Interface chemistry of a nanobody designed against an MmcQ family protein

The target is an MmcQ family protein from the Terrabacteria group: MSTIEDTVFARKRFLIGNLEPFGFVKGETCYTLTSDFMDGEFEAVLSVYDDGSYSGMVIDKMNDEEYAPLRFESFKGSYVSSVRSAYTEFLEWVAKGCCVDVLFASDQANRLTDHIFMQYEIKPDFPFGQSQYQNYGTFRHAENGKWFALVMNVKWHALLKNGCEDTIDIVNLKIKPNMSLSLCSNVGIYPAYHMNHKNWISVVLDDTLNDNEVFHLLEDSYSLTR

The starting binder is a nanobody (VHH): DVQLVESGGGLVQAGGSLRLSCAASGFTFSWYDMYWGRQAPGKGREWVSDIDPVGIDTYYASSVKGRFTISRDNAKNTLYLQMNNLKPEDTALYYCVKLDLDDGTQPSYVWGQGTQVTVSS

In silico complex, binder last:
């Protein structure tokens, strides 16, 4: 299950050199920023590690314990919602000062994006209007506008019966007719999300397939959509 | 040919409930997201709700969240919208919509003819 921190930082990458100037204190294992909010009732503690990973905590200052209701969606009162909103604002403030934006959540999706630009000089566009699809990127042929790759962030249960609620980046790629069964027998390749299963597959972008395998499938899709 | 045929609209008092249905044909229904949209008198078309192909992920406009429930029955090729606690501002022509991404140069939306919902105060 995605945390509030994961939601805010999904498409951000920390610039380590910005942390201390912003106010983080360097410790032995990580950089830590502490900030009070809601008139000092709560304390946010955000740790950022050298590899760019992070962890956060909200402490209720009346009892010096973690404010557990923050982490459970079943707690829906207006007060808990206010704490979540204030904590989210703190994290967004940190992101503005300490992060760079990336196009996609997964590193493999961003490497695929770089490969497409290096190979074809094509940048993605984001043609969807609904808020849940705004980060879906399409890569199109310059001459006819047909897309050959669609990068989407989806939940695992979109790809697998009984899949979990955790999200994953995928790329939809066109395939030769009747290759779906063969390709989908590979771990990391699934019947396409949102598209017909005869001509399209979804490839997870979590390094299950290495970059060369993904790039080969991309090149096939590029040729099939001309 | 893709066909989307809505039904279940009508006149209802505020606070009441209606259940809309959409019979889908001409495509493999279970492969695609499905949507409800609406158009109030004198206004543009508005997204209301959508549901993923297997019926697990559902999404709602803020104006209807908690009152409307989208669902689908893939065995019957039918999309549903359960509308509870209806308000006069829900008065609109309600449409079933299919998104098609297969071979396009842009997202393609196919709209049904609509079913009228009128909520009296």
């Amino acid at each position: 299950m995605s945390t509030i921190e994961d939601t805010v930082f999904a498409r951000k990458r920390f610039l380590i050199g910005n942390l201390e100037p912003f106010g983080f204190v360097k410790g032995e294992t990580c950089y830590t920023l502490t900030s009070d909010f809601m008139d000092g009732e709560f304390e946010a503690v955000l740790s950022v590690y050298d590899d760019g990973s992070y962890s956060g905590m909200v402490i209720d200052k009346m009892n010096d314990e973690e404010y557990a209701p923050l982490r459970f969606e079943s707690f829906k009162g207006s007060y808990v919602s206010s704490v979540r909103s204030a904590y989210t604002e703190f994290l967004e403030w940190v992101a503005k000062g300490c992060c760079v934006d990336v196009l996609f959540a997964s590193d493999q999706a961003n490497r695929l994006t770089d490969h497409i630009f290096m190979q074809y000089e094509i940048k993605p566009d984001f043609p969807f209007g609904q808020s849940q699809y705004q980060n879906y990127g399409t890569f199109r042929h310059a001459e006819n506008g047909k897309w050959f790759a669609l990068v989407m962030n989806v939940k695992w249960h979109a790809l697998l019966k009984n899949g979990c609620e955790d999200t994953i980046d995928i790329v939809n790629l066109k395939i030769k007719p009747n290759m779906s069964l063969s390709l989908c027998s590979n771990v990391g390749i699934y019947p396409a999300y949102h598209m017909n299963h005869k001509n399209w597959i979804s490839v997870v972008l979590d390094d299950t397939l290495n970059d060369n395998e993904v790039f080969h499938l991309l090149e096939d899709s590029y040729s099939l959509t001309r | 040919d893709v066909q989307l045929v809505e039904s279940g609209g009508g006149l209802v008092q505020a606070g009441g409930s209606l259940r809309l249905s959409c019979a889908a044909s001409g495509f493999t229904f279970s492969w695609y997201d499905m949507y409800w949209g609406r158009q109030a008198p004198g206004k543009g078309r508005e997204w209301v709700s959508d549901i993923d192909p297997v019926g697990i992920d559902t999404y709602y406009a803020s104006s209807v969240k908690g009152r409307f429930t989208i669902s689908r029955d893939n065995a019957k090729n039918t999309l549903y919208l359960q509308m509870n606690n209806l308000k006069p501002e829900d008065t609109a022509l309600y449409y079933c919509v299919k998104l098609d991404l297969d071979d396009g140069t842009q997202p393609s939306y196919v709209w049904g003819q609509g079913t009228q919902v009128t909520v009296s105060s």

The site consists mostly of loops. It includes a nonpolar patch at Pro127, Phe128 and Trp147, a polar stretch from Gln130 to Tyr133, the Tyr193 to Lys198 loop, and helical residues His157 and Ala158. Numbering is sequential along each chain and follows no antibody scheme. Every residue discussed from 127 upward is the target's, and all lower numbers are the binder's.

All structures and binding outcomes here are computed rather than measured. Each round mutates the parent, meaning the best design so far.

1. Pro107Lys/Tyr109Phe alters CDR3, where the proline rests against target Pro127, Phe128 and Trp147 and the tyrosine hydrogen-bonds to Gln130. The prediction is that binding deteriorates sharply, and the parent is kept. The variant cannot be placed reliably on the target. A charged lysine plausibly suits the nonpolar patch poorly, although losing the tyrosine hydroxyl may also matter.

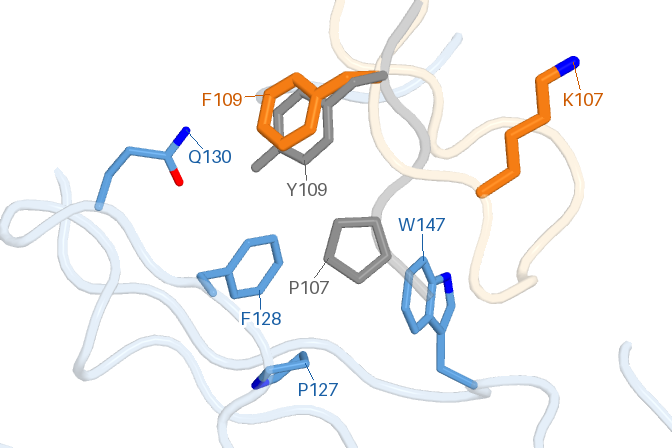
Pro107Lys/Tyr109Phe is overlaid on the parent's pose, with old side chains gray, new ones orange, and target Pro127, Phe128, Gln130 and Trp147 blue. In every panel, a dashed line is a polar contact in that particular model; the text goes by what most predictions agree on, which may be fewer bonds.

2. Trp31Leu/Tyr32Gln replaces two CDR1 aromatics, the first lying against target Asn196, His197 and Lys198, the second grazing His194 and Asn196. The variant is modelled as roughly equivalent to the parent and is not retained. Leu31 contacts Pro191 and forms a backbone hydrogen bond with His194, against which Gln32 also settles. New hydrogen bonds elsewhere, including binder Thr28 to His197, may offset the lost aromatic surface.

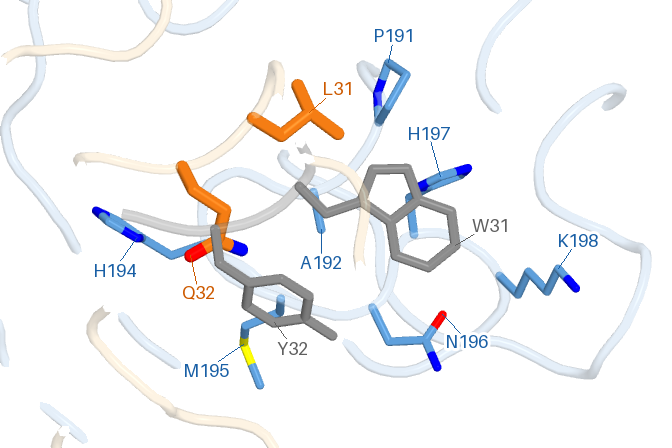
Trp31Leu/Tyr32Gln is shown with target Pro191 and His194 through Lys198.

3. Trp31Pro/Leu101Gly/Asp103Glu changes the same tryptophan and two CDR3 residues. Leu101 nestles among target Phe128, Trp147, His194 and Met195, while Asp103 forms a salt bridge with Lys174. The combination appears severely detrimental to predicted binding and is discarded. No dependable complex emerges. Removing the leucine side chain probably leaves a hydrophobic gap, but its effect cannot be separated from the other two.

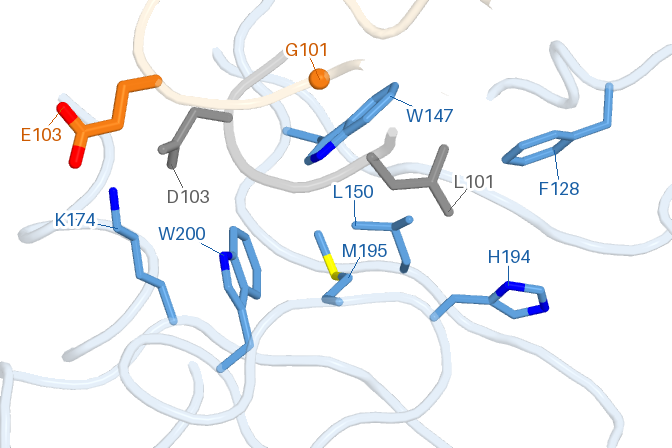
Leu101Gly and Asp103Glu are overlaid on the parent's pose near target Phe128, Trp147, Lys174, His194 and Met195.

4. Tyr35Val/Gly104Trp replaces a tyrosine that hydrogen-bonds to target Tyr133 and a glycine that skims Lys146 and Trp147. Binding is expected to stay about level with the parent, which remains in place. Val35 makes no persistent contact, and Trp104 only brushes Gly145 through Trp147. This suggests that the Tyr35 bond is dispensable and that position 104 has room for bulk.

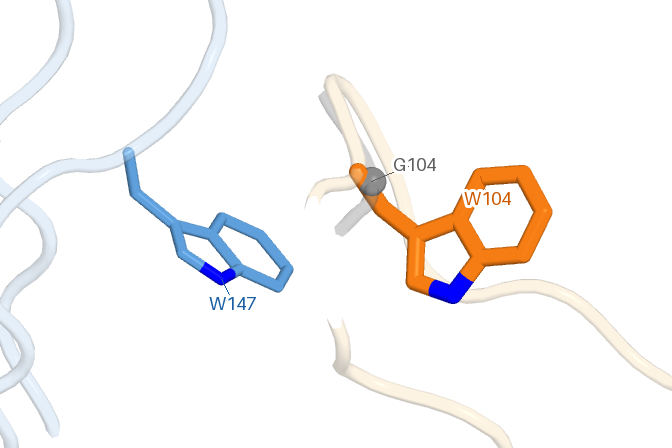
Gly104Trp is shown beside target Trp147.

5. Asp33Pro/Ile56Leu replaces an aspartate hydrogen-bonded to target Tyr133 and His194, and a CDR2 isoleucine leaning on His157. Predicted affinity turns out higher, and this variant becomes the parent. Pro33 lies against His194 without those bonds, Leu56 keeps the His157 contact, and binder Asp57 is no longer near the like-charged target Glu165. A stiffer CDR1, a lower cost of burying charge, or reduced repulsion could each contribute.

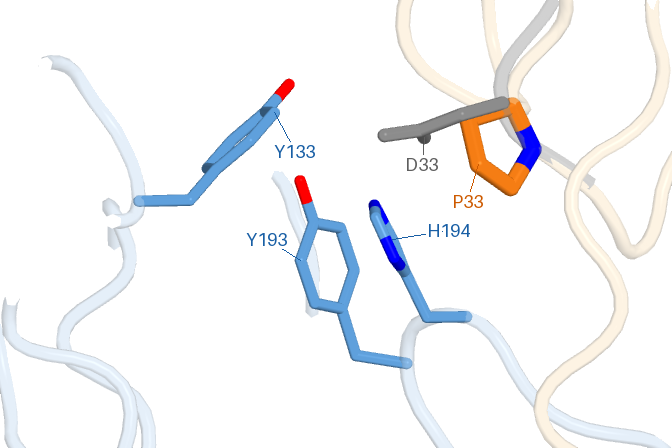
Asp33Pro is shown with target Tyr133, Tyr193 and His194.

6. Gly104Gln/Gln106Arg alters two residues in marginal contact, the glycine with target Gly145 through Trp147 and the glutamine with Arg140 and Trp147. The computed result is that binding deteriorates, so the parent stands. Gln104 fits against Lys146, Trp147 and Trp200 and hydrogen-bonds to the Trp147 backbone, while Arg106 stays peripheral. Binder Thr105 loses its Lys146 contact, but the contacts overall do not explain the decline.

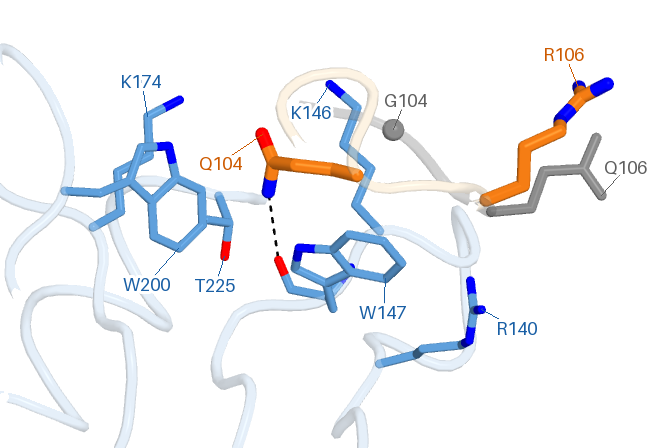
Gly104Gln/Gln106Arg is shown with target Arg140, Lys146, Trp147, Lys174 and Trp200.

7. Asp102Ile/Gly104Val changes that lightly engaged glycine and an aspartate that rests on target Asn196, hydrogen-bonds to its backbone, and bonds through its own backbone to Trp200. The variant behaves in prediction as a badly compromised binder and is dropped. Its position on the target is uncertain. Isoleucine offers no side-chain hydrogen bond, and two β-branched residues may also distort CDR3.

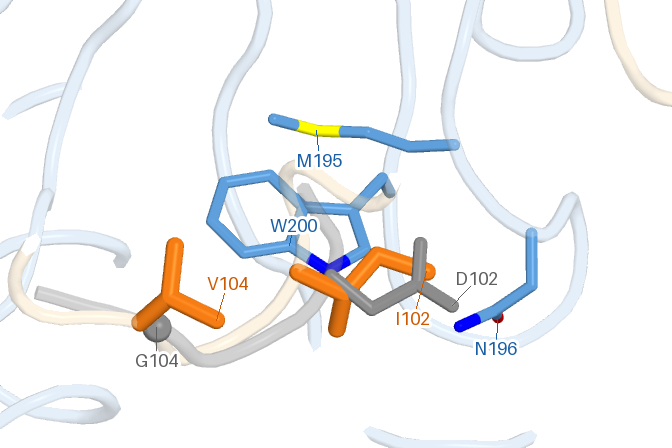
Asp102Ile/Gly104Val is shown with target Met195, Asn196 and Trp200.

8. Tyr32Ser/Asp102Ser shortens the same aspartate and a tyrosine that now covers target His194, Met195 and Asn196. The pair appears detrimental to modelled binding and is not kept. Ser102 preserves the hydrogen bonds and adds another to Asn196, whereas Ser32 has no lasting contact and neighbouring Trp31 loses its Asn196 contact and His197 bond. The cost therefore more probably arises in CDR1.

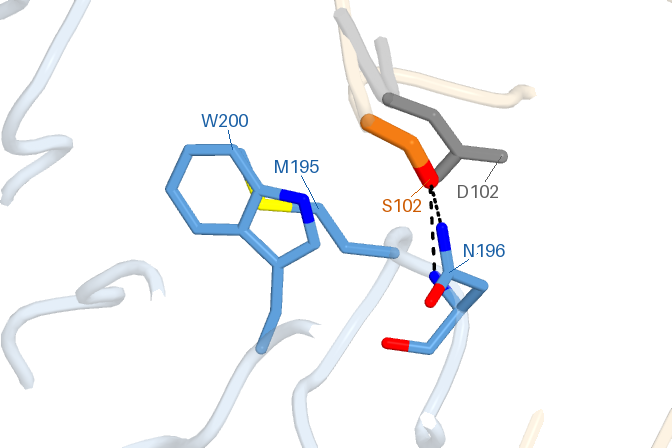
Asp102Ser is shown with target Met195, Asn196 and Trp200.

9. Trp31Glu/Asp50Thr/Pro107Tyr spans all three CDRs. Trp31 meets target Asn196 and His197, Asp50 hydrogen-bonds to Gln132 and Tyr133, and Pro107 occupies the nonpolar patch. Binding is expected to fall far below that of the parent, which is retained. No trustworthy arrangement is obtained, so the cause is unclear, though disturbing three contact regions together may leave little scope for compensation.

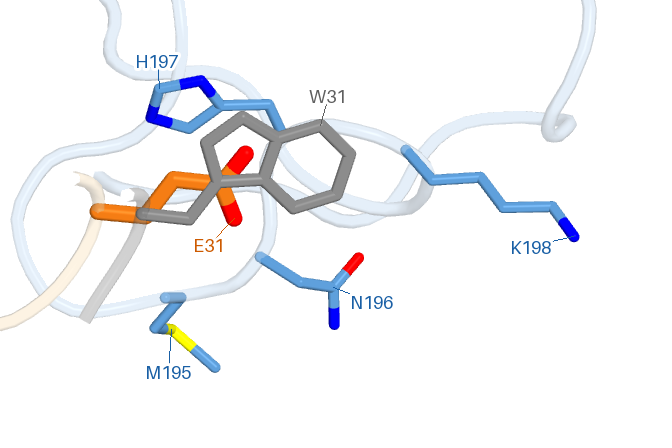
Trp31Glu is shown with target Met195 through Lys198.

10. Pro53Ile/Val54Thr modifies CDR2, where the proline touches target Tyr193 and the valine has no consistent partner. Computed affinity turns out higher, and both mutations pass into the parent. Ile53 reaches Ala158 as well as Tyr193, while Thr54 only grazes His157. Binder Leu99 and Asp102 gain contacts with His194 and Met195, respectively. Broader nonpolar packing at position 53 is a reasonable explanation, though neither mutation is tested alone.

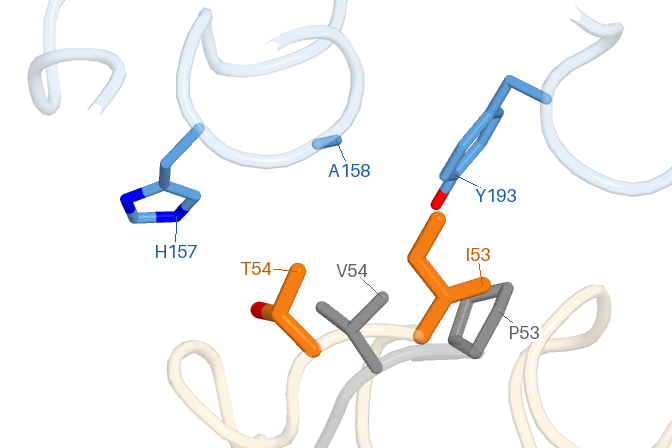
Pro53Ile/Val54Thr is shown with target His157, Ala158 and Tyr193.

11. Trp31Asn/Leu99Lys/Leu101Met replaces the tryptophan on target Asn196 and His197 and two leucines on Phe128 and His194, of which Leu101 also meets Trp147 and Met195. Here predicted binding deteriorates steeply, leaving the parent unchanged. Asn31 retains only His197 and Lys99 only Phe128, while Met101 keeps the leucine's partners and adds Leu150. Binder Tyr35 also parts from Tyr133. Reduced packing and a charge beside Phe128 may account for the loss.

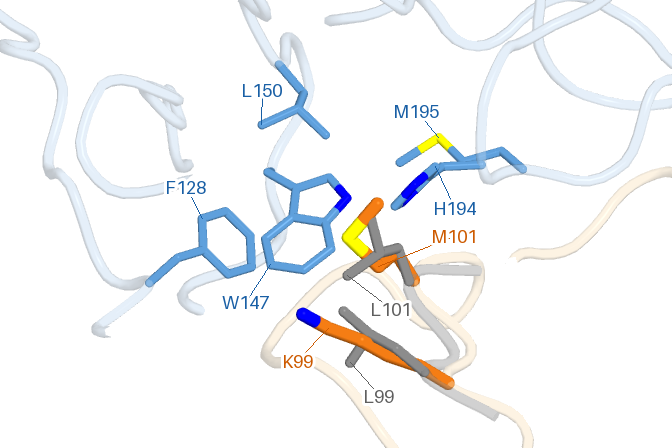
Leu99Lys and Leu101Met are shown with target Phe128, Trp147, Leu150, His194 and Met195.

12. Ile53Glu/Gly104Gln/Gln106Arg combines the pair from round 6 with replacement of the isoleucine on target Ala158 and Tyr193. Gly104 currently shares a backbone hydrogen bond with Trp147, and Gln106 skims Arg140 and Trp147. The variant is modelled as an improved binder and becomes the parent. Glu53 lies against Tyr193 and His194, hydrogen-bonding to the histidine's backbone and side chain. Gln104 repeats its earlier contacts and adds a bond to Lys174, while Arg106 remains marginal. Since the pair is unfavourable in round 6, Glu53 is a likely contributor, but the two parents differ and the mutations may cooperate.

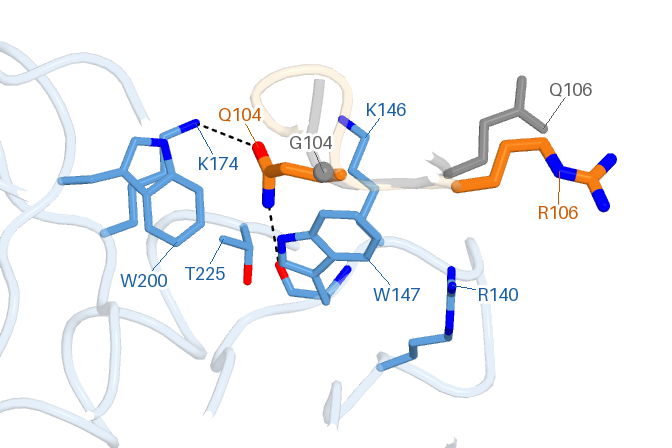
Gly104Gln and Gln106Arg are shown among target Arg140, Lys146, Trp147, Lys174 and Trp200.

13. Glu53Asn/Tyr59Gln replaces the glutamate bonded to target His194 and a tyrosine resting on Gln132. The change appears strongly detrimental to predicted binding and is set aside. Asn53 keeps Tyr193 but loses both His194 bonds, and Gln59 finds no stable partner. Asparagine may be too short to stand in for glutamate, and loss of the tyrosine ring may add to the cost.

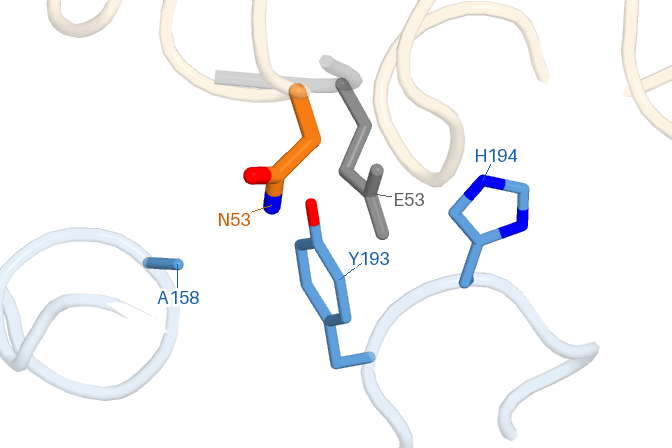
Glu53Asn is shown with target Ala158, Tyr193 and His194.

14. Trp31Thr/Leu101Met changes the tryptophan spanning target Asn196 to Lys198 and the leucine on Phe128, Trp147 and Met195. Binding is expected to decrease relative to the parent, which is kept. Thr31 only brushes the target loop, and binder Tyr32 loses Met195 and Asn196. Met101 exchanges Met195 for Leu150 and His194. Weakened CDR1 packing seems the likelier cause, although the more flexible methionine may also carry a penalty.

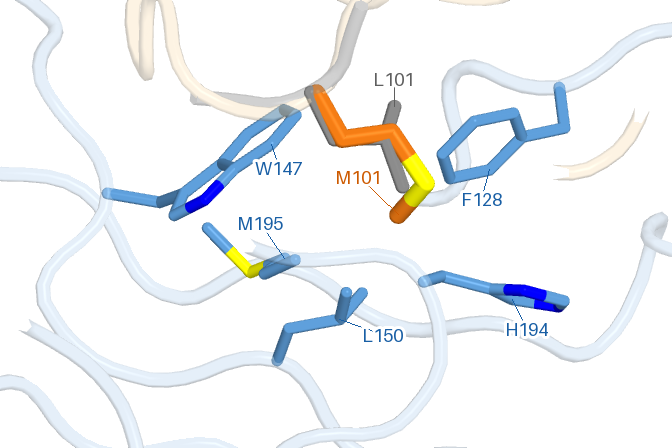
Leu101Met is shown with target Phe128, Trp147, Leu150, His194 and Met195.

15. Tyr32Ser/Pro33Gln replaces the tyrosine on target Met195 and Asn196 and the proline on His194. Predicted affinity turns out much lower, and neither mutation is adopted. Gln33 hydrogen-bonds to Tyr133, but Ser32 disengages, and Trp31 loses Asn196, Lys198 and its His197 bond. The resemblance to round 8 suggests that serine is too small to support the neighbouring tryptophan.

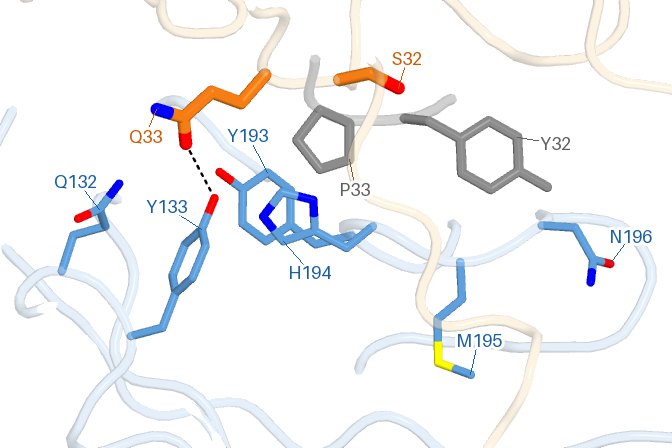
Tyr32Ser/Pro33Gln is shown with target Gln132, Tyr133 and Tyr193 through Asn196.

16. Thr54Tyr/Pro107Phe enlarges a threonine at the fringe of target His157 and Ala158 and the proline on Pro127 and Phe128. The prediction is that binding deteriorates greatly, so the parent stands. Tyr54 settles against Ala158, while Phe107 keeps only Phe128. Together with the lysine and tyrosine variants at 107, this suggests that proline's compact, rigid shape matters beyond its hydrophobicity.

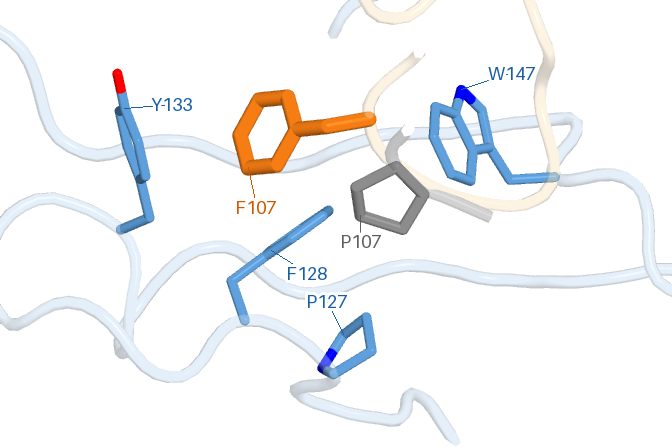
Pro107Phe is shown with target Pro127, Phe128, Tyr133 and Trp147.

The best design comes from round 12 and carries Asp33Pro/Pro53Glu/Val54Thr/Ile56Leu/Gly104Gln/Gln106Arg. Its interface is modelled with confidence, and it is predicted to bind far better than the starting nanobody.

Its sequence is: DVQLVESGGGLVQAGGSLRLSCAASGFTFSWYPMYWGRQAPGKGREWVSDIDETGLDTYYASSVKGRFTISRDNAKNTLYLQMNNLKPEDTALYYCVKLDLDDQTRPSYVWGQGTQVTVSS

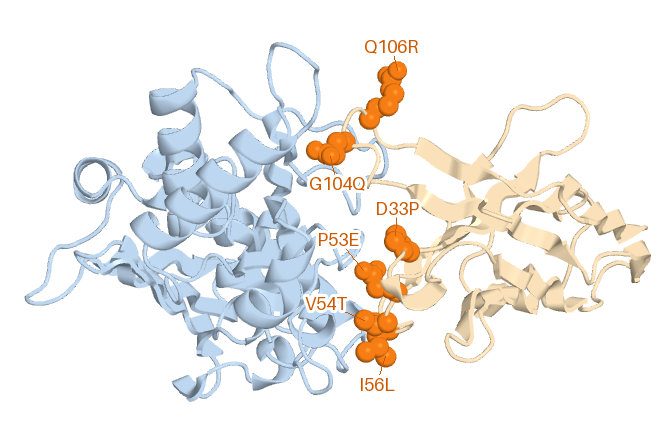
The whole final complex shows the target in pale blue and the binder in pale orange, with side chains that differ from the start as orange spheres.

Against the target's nonpolar patch, the predictions favor leucine at binder position 101 and proline at 107. Along the Tyr193 to Lys198 loop, they favor broad packing from Trp31 and Tyr32, although a leucine and glutamine pair is tolerated in the starting design. The same loop suits a compact Pro33, a Glu53 long enough to hydrogen-bond to His194, and a small polar residue such as Asp102 beside Asn196. In the company of Glu53, Gln104 supplies packing and hydrogen bonds around Trp147 and Lys174. The best design also places Leu56 on His157, Asp57 opposite Lys155, and Asp50 and Tyr59 at Gln132.

The predictions disfavor variants that replace Leu101 or Pro107, put lysine at 99, shrink position 32 to serine, place β-branched hydrophobic residues at both 102 and 104, or give up Glu53 and Tyr59 together. Because every round changes several residues, these preferences are inferred from combinations. On the whole, the predictions favor adding contacts while the packing on both the nonpolar patch and the His194 loop is preserved.